A tyrosine on a helix of the target, a protein adenylyltransferase, lay against the framework of the starting nanobody, whose CDRs reached across the neighbouring helical surface, strands and loops. All structures here were computed, and each outcome is a prediction about binding rather than a measurement.

Target sequence: MNKESAELNRIKPKIVRILKKYGVKKAGIFGSYARGEQKKRSDIDILAQIPKSVNLYDFIGIKQDLEEALGKKVDLVEYGYIRLELKNRILREEVKII

Starting nanobody: QVQLVETGGGSVQAGDSLTLSCAASERNARLYSMGWYRQVPGKEREPVAALNARYGITNYADSVEGRFTISRDNAKNTMYLRMSSLKPEDTAVYYCAAVYVLPPASTEVYWGQGTQVTVSS

Predicted structure:
Amino acid sequence: MNKESAELNRIKPKIVRILKKYGVKKAGIFGSYARGEQKKRSDIDILAQIPKSVNLYDFIGIKQDLEEALGKKVDLVEYGYIRLELKNRILREEVKII
Amino acid sequence: QVQLVETGGGSVQAGDSLTLSCAASERNARLYSMGWYRQVPGKEREPVAALNARYGITNYADSVEGRFTISRDNAKNTMYLRMSSLKPEDTAVYYCAAVYVLPPASTEVYWGQGTQVTVSS
């Protein structure tokens, strides 16, 4: 695991708890939080392998639960939806959490 | 930005059918999931029907299963809710909702403004 900021270590358990509630078995953080470049208003970018059983209502619920717990906007992205031209960069910087 | 526009609401009598439409303005964003909620004044919005865009998997609230059908026309970027055997209990404001994946790598939830459906006995 890459050396993470204290902020990343603080938010990680909250994210893991919520994602596991919905059956997510693979997840990571990317973007500014993964790079240690986050500012107070930075979004939290999360990759997750979202089970097929997660419908629209569940997805919205996950995003809402995460935002409520973290007090910040959350970008929740399924691994299969990463655009091809960005995939190598995003996966290279990813900090796996599940 | 994605804009969702609901149409097709109105007043009908119990037992009638009605079809709602939800047209999305953005054609370049990747649709992840789409569906319908409804809200009775003074109560929370409740799920009605959902469609996973990738797998075509549909889900319905117990109260509408067998009576409502969600479908999608990919060419028109439009989702439909066909409501049959309508009951007074189906009276509500119906909201379209969608999750899109936007460049570079973000997901956003969009809501329509709502359309009223009123079912008289």

Residues are numbered sequentially along each chain, not by an antibody scheme. That tyrosine was target Y57. Each trial altered the binder and was compared with the incumbent, the best design up to that point.

## Trial 1

R30F/L102Y lowered the predicted affinity. In CDR1, R30 had packed against target Y81 and hydrogen-bonded to its backbone. Phenylalanine kept the packing but had no donor for the bond, a possible cost. Position 102 in CDR3 made no lasting contact as either residue. The starting design remained the incumbent.

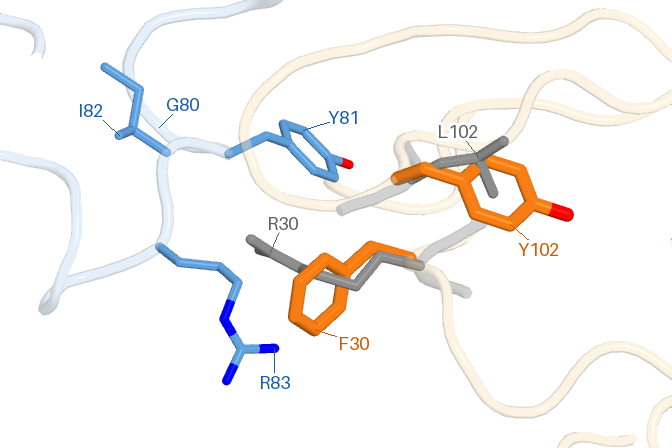
R30F/L102Y near target Y81 and R83, with old side chains gray, new ones orange and target residues blue. The close-ups each come from a single predicted structure, whose polar contacts are dashed; a bond that most other predictions lack is treated as absent in the text.

## Trial 2

V101I/A105G, both in CDR3, ranked better and became the incumbent. I101 met target Y81 as valine had, with more hydrocarbon to offer the ring. Glycine gave up alanine's contact with target F30, while binder P104 gained a backbone hydrogen bond to target R83, and T107 one to target K63. A more flexible loop may have settled better, though neither substitution was isolated.

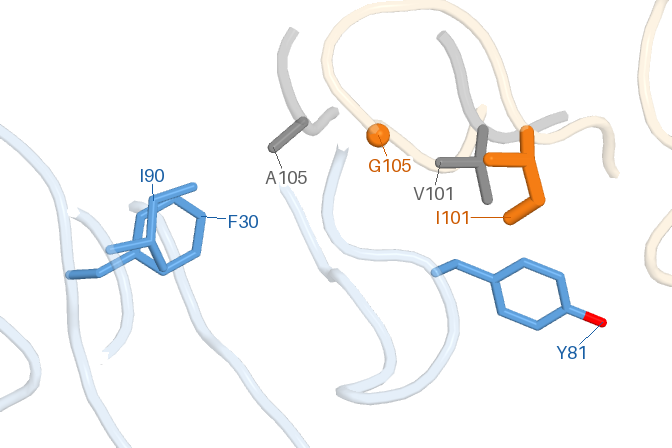
V101I/A105G with target F30, Y81 and I90.

## Trial 3

A50V/Y55D/I101L was predicted to be neutral and was not kept. In CDR2, V50 spread over target N55, L56 and Y57 but lost alanine's backbone hydrogen bond to Y57, and D55 only grazed target K52, where tyrosine had packed. L101 still met target Y81. Gains and losses may have cancelled.

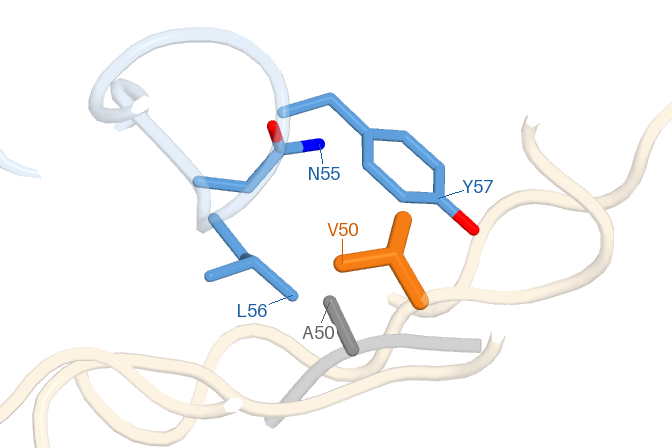
A50V with target N55, L56 and Y57.

## Trial 4

N28T/S106R left the predicted affinity about the same, and the incumbent stood. Position 28 in CDR1 had no persistent contact before or after. In CDR3, serine's hydrogen bond to target D75 gave way to arginine packing, apparently an even trade; despite the opposite charges, no salt bridge appeared.

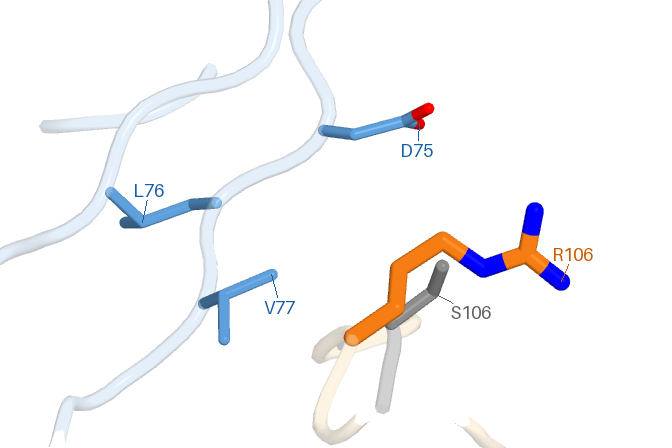
S106R with target D75, L76 and V77.

## Trial 5

N59L/I101V ranked worse and was dropped. L59 in CDR2 kept asparagine's contact with target N55 and also reached Y57, whose hydrogen bond moved from the backbone of binder A50 to that of W36. V101 still touched target Y81. The shorter side chain may have covered that ring less well, but the contacts gave no clear cause.

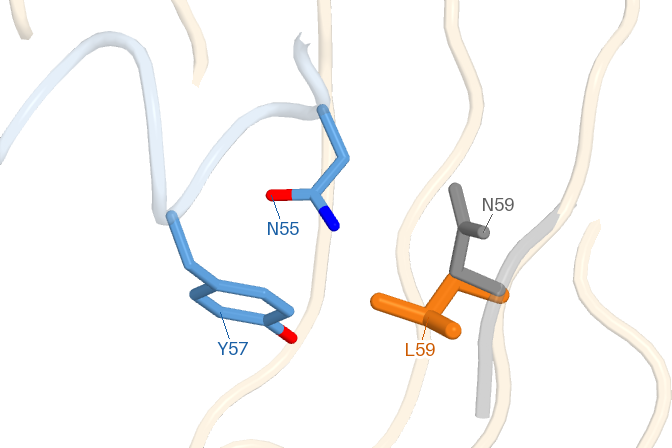
N59L with target N55 and Y57.

## Trial 6

Y32R/P104G was predicted to bind more tightly and took over as the incumbent. Y32 in CDR1 had packed on target F59 and Y81 and hydrogen-bonded to E78. Arginine kept F59 and formed a salt bridge with E78, which binder R54 ceased to do. Its long stem and charged tip plausibly suited an aromatic ring beside an acid. G104 lost proline's backbone bond to target R83 and its contact with L86, making R32 the likelier contributor.

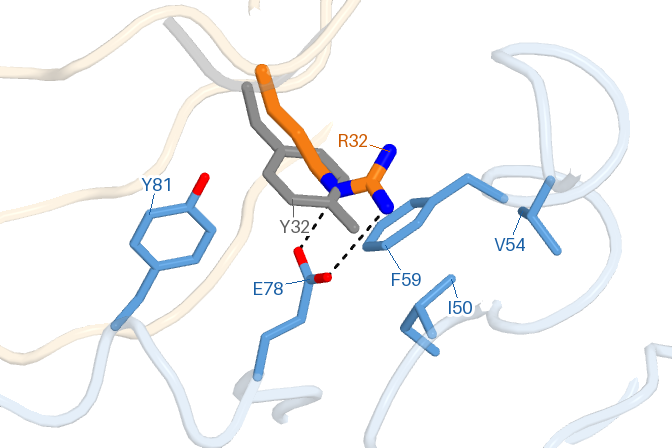
Y32R with target F59, E78 and Y81.

## Trial 7

With R32Y/V99L, predicted affinity was far lower, and the pair was discarded. Tyrosine packed on target F59, E78 and Y81, but the salt bridge to E78 passed back to binder R54. L99 in CDR3 touched target F59 as valine had, while binder T107 lost its main-chain bond with target L76. Leucine's extra bulk may have displaced the loop, compounding the loss of R32.

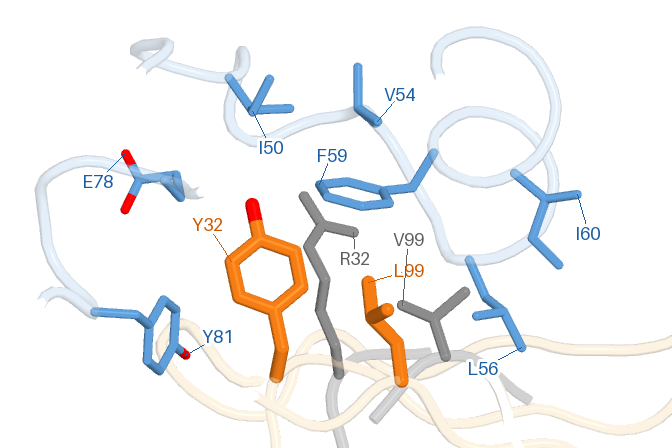
R32Y/V99L with target L56, F59, E78 and Y81.

## Trial 8

S33K/V99W ranked far worse and was rejected. S33 in CDR1 had rested on target L56, and V99 on target F59. The variant yielded no reliable binding geometry, so its contacts could not be read. Crowding of this nonpolar helical surface by either larger side chain was a plausible cause.

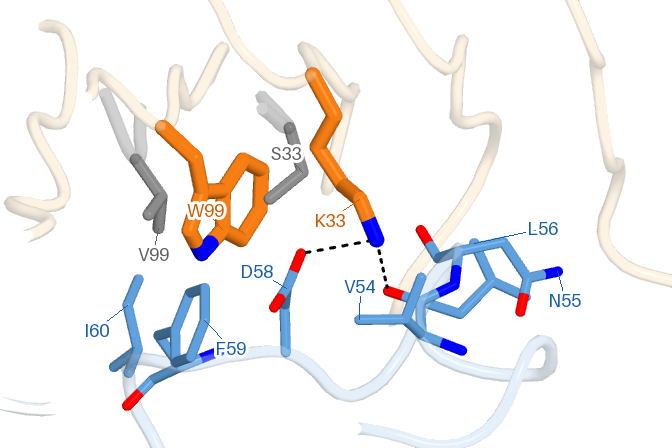
S33K/V99W with target L56, F59 and I60.

## Trial 9

T107R/V109L, both in CDR3, was predicted to be strongly deleterious, so the incumbent stayed. T107 had packed on target F59 and hydrogen-bonded to K63 and the L76 backbone, while V109 lay against target I60 and K63. The variant could not be placed with confidence. Arginine may have been too long for threonine's niche, although leucine could also have interfered.

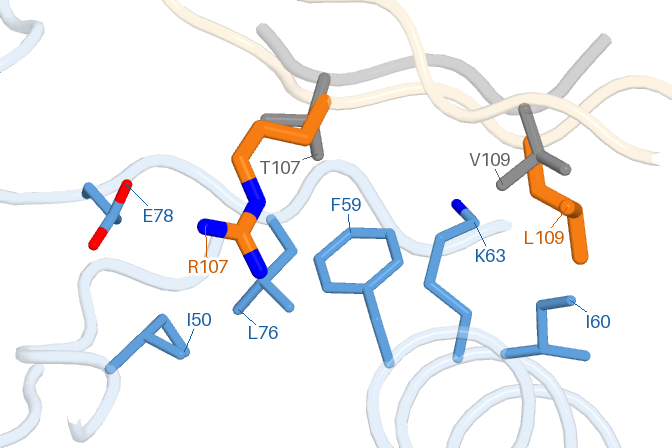
T107R/V109L with target F59, I60, K63 and L76.

## Trial 10

M34G/R54M/S106R raised the predicted affinity and was carried forward. Position 34 in CDR1 only brushed target L56 either way. In CDR2, R54 had scarcely reached target Y81, whereas methionine packed on both E78 and Y81, perhaps filling that space without a second positive charge near binder R32. R106 packed on target D75, which serine had by then only skimmed, and binder N52 gained a hydrogen bond to the target V54 backbone. The credit could not be divided.

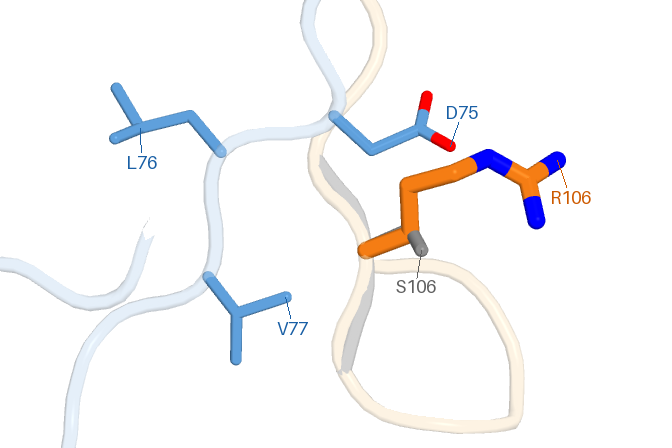
S106R with target D75, L76 and V77.

## Trial 11

R32Y/R106S was predicted to bind more weakly and was set aside. Tyrosine retained target F59 but lost the salt bridge to E78, and S106 hydrogen-bonded to target D75 in place of arginine's packing. Since the exchange at 106 had looked neutral in trial 4, the missing salt bridge seemed the likelier cause.

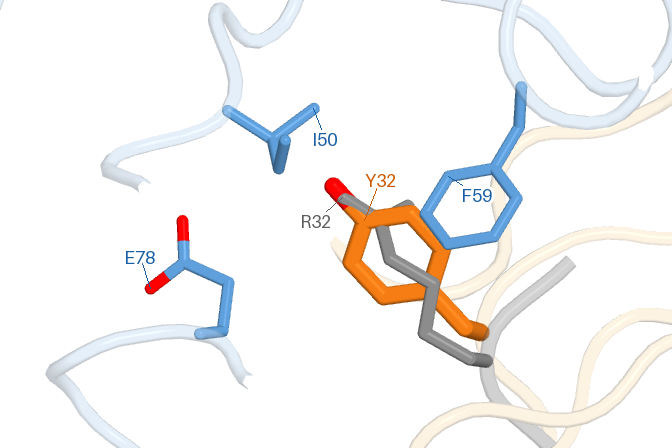
R32Y with target I50, F59 and E78.

## Trial 12

N59Q/I101A/G105I ranked far worse and was not adopted. Q59 lost asparagine's faint contact with target N55, A101 no longer packed on target Y81, and I105, like glycine, hardly met the target. The binder shifted, and its framework residues W36, V48 and A49 lost their backbone hydrogen bonds to target Y57. Removing bulk at 101 while adding it at 105 may have unseated it.

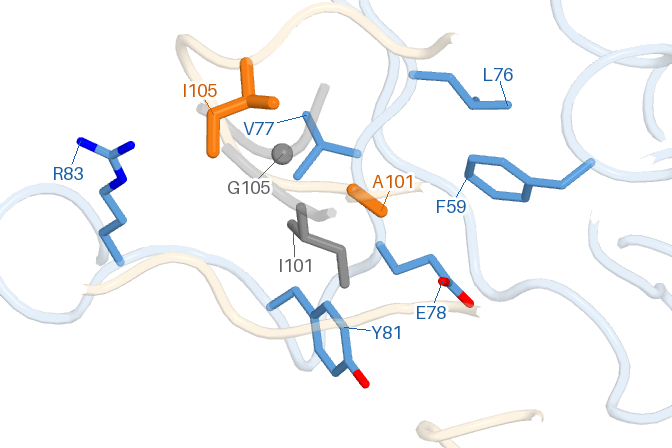
I101A/G105I with target F59, Y81 and R83, the old binder laid onto the new pose.

## Trial 13

Predicted affinity fell sharply with R32L/G105L, leaving the incumbent in place. L32 packed on target F59 and Y81 but could not pair with E78. L105 reached target F30, V77 and I90, well beyond glycine's light touch, yet binder T107 lost its packing on target F59 and its main-chain bond with L76. The added hydrophobic contact apparently did not repay these losses.

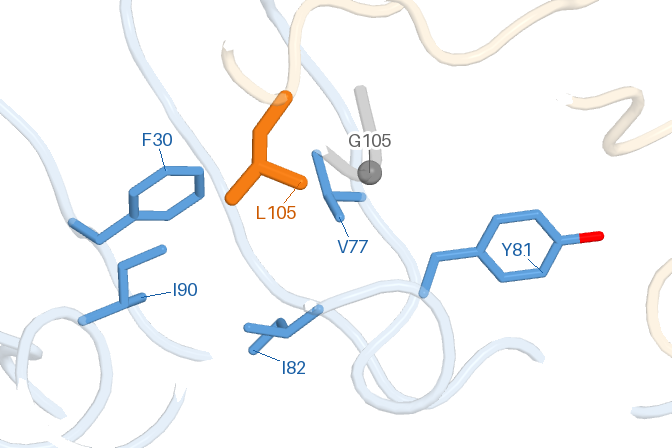
G105L with target F30, V77 and I90.

## Trial 14

G34V/I101V was predicted to be deleterious and was dropped. Position 34 still only brushed target L56, and 101 still packed on target Y81, so the contacts did not explain the result. It did echo trial 5, where a design with valine at 101 also ranked worse.

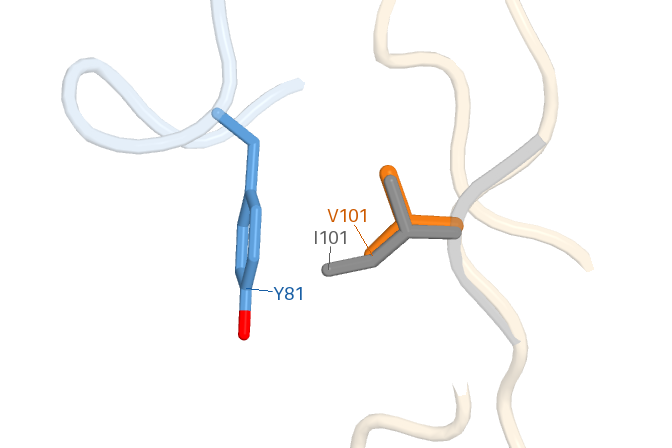
I101V with target Y81.

## Trial 15

R32K/N59T ranked worse and was not retained. Lysine preserved both the packing on target F59 and the salt bridge to E78, and T59 stayed as marginal to target N55 as asparagine had been. Binder N52 lost its bond to target V54, though E108 gained a salt bridge with target K63. Arginine's flat guanidinium may have offered more than charge alone, but threonine's part was unresolved.

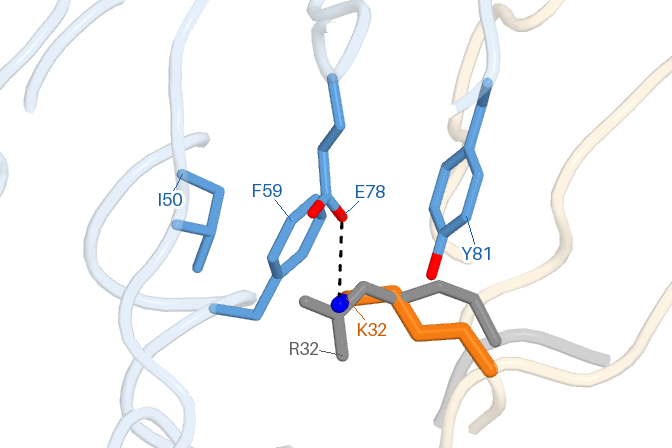
R32K with target F59, E78 and Y81.

## Trial 16

S33N/T107V had lower predicted affinity, and the incumbent held. N33 stayed on target L56 and added a hydrogen bond to the V54 backbone. V107, similar in shape to threonine, kept target F59 and the main-chain pairing with L76, but lost the bond to K63 and the side-chain bond to the L76 backbone. The missing hydroxyl probably mattered.

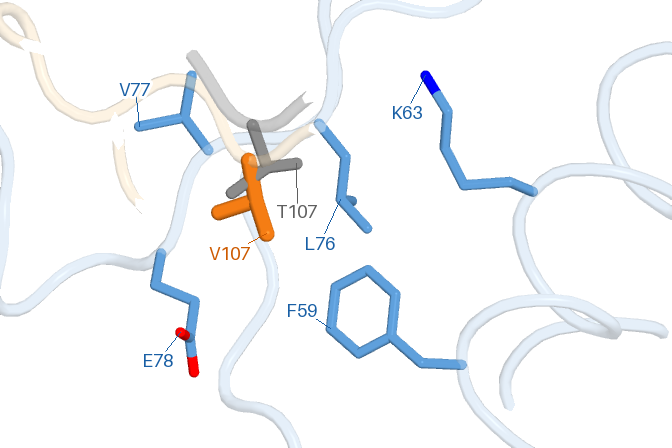
T107V with target F59, K63 and L76.

## The best design

The design from trial 10 was the best overall. It carried Y32R/M34G/R54M/V101I/P104G/A105G/S106R and ranked far better than the start, with a confidently predicted interface.

Final nanobody: QVQLVETGGGSVQAGDSLTLSCAASERNARLRSGGWYRQVPGKEREPVAALNAMYGITNYADSVEGRFTISRDNAKNTMYLRMSSLKPEDTAVYYCAAVYILPGGRTEVYWGQGTQVTVSS

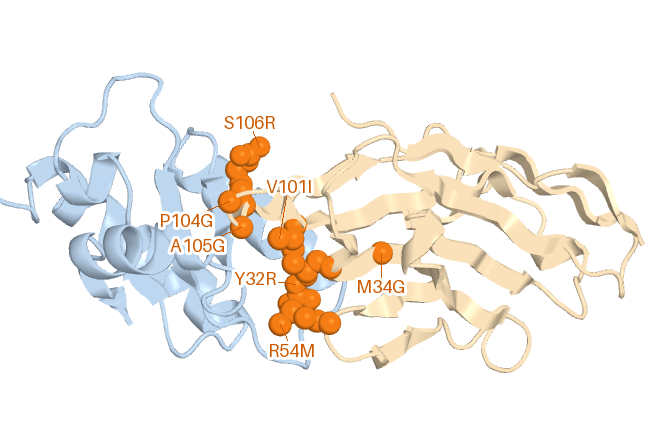
The whole final complex, with the target pale blue, the binder pale orange and side chains that differ from the start as orange spheres.

## What the target wants

The predictions favored a framework that cradled target Y57, with packing from binder Y37 and P47 and backbone hydrogen bonds from W36, V48 and A49. Against target L56, F59 and I60, they favored keeping compact side chains at binder S33, V99 and V109.

At binder position 32, arginine was preferred, lying on target F59 and pairing with E78; designs with tyrosine, leucine or lysine there ranked worse. Target Y81 was best served by the nonpolar binder residues M54 and I101. Threonine suited 107, where its hydroxyl and main chain both engaged the target strand at L76. Binder R106 packed on target D75, though its own benefit was uncertain.

The predictions argued against bulk at 99 or 105, shortening 101, and giving up either the R32 salt bridge or the T107 hydroxyl. Because every trial combined substitutions, these preferences remained inferences.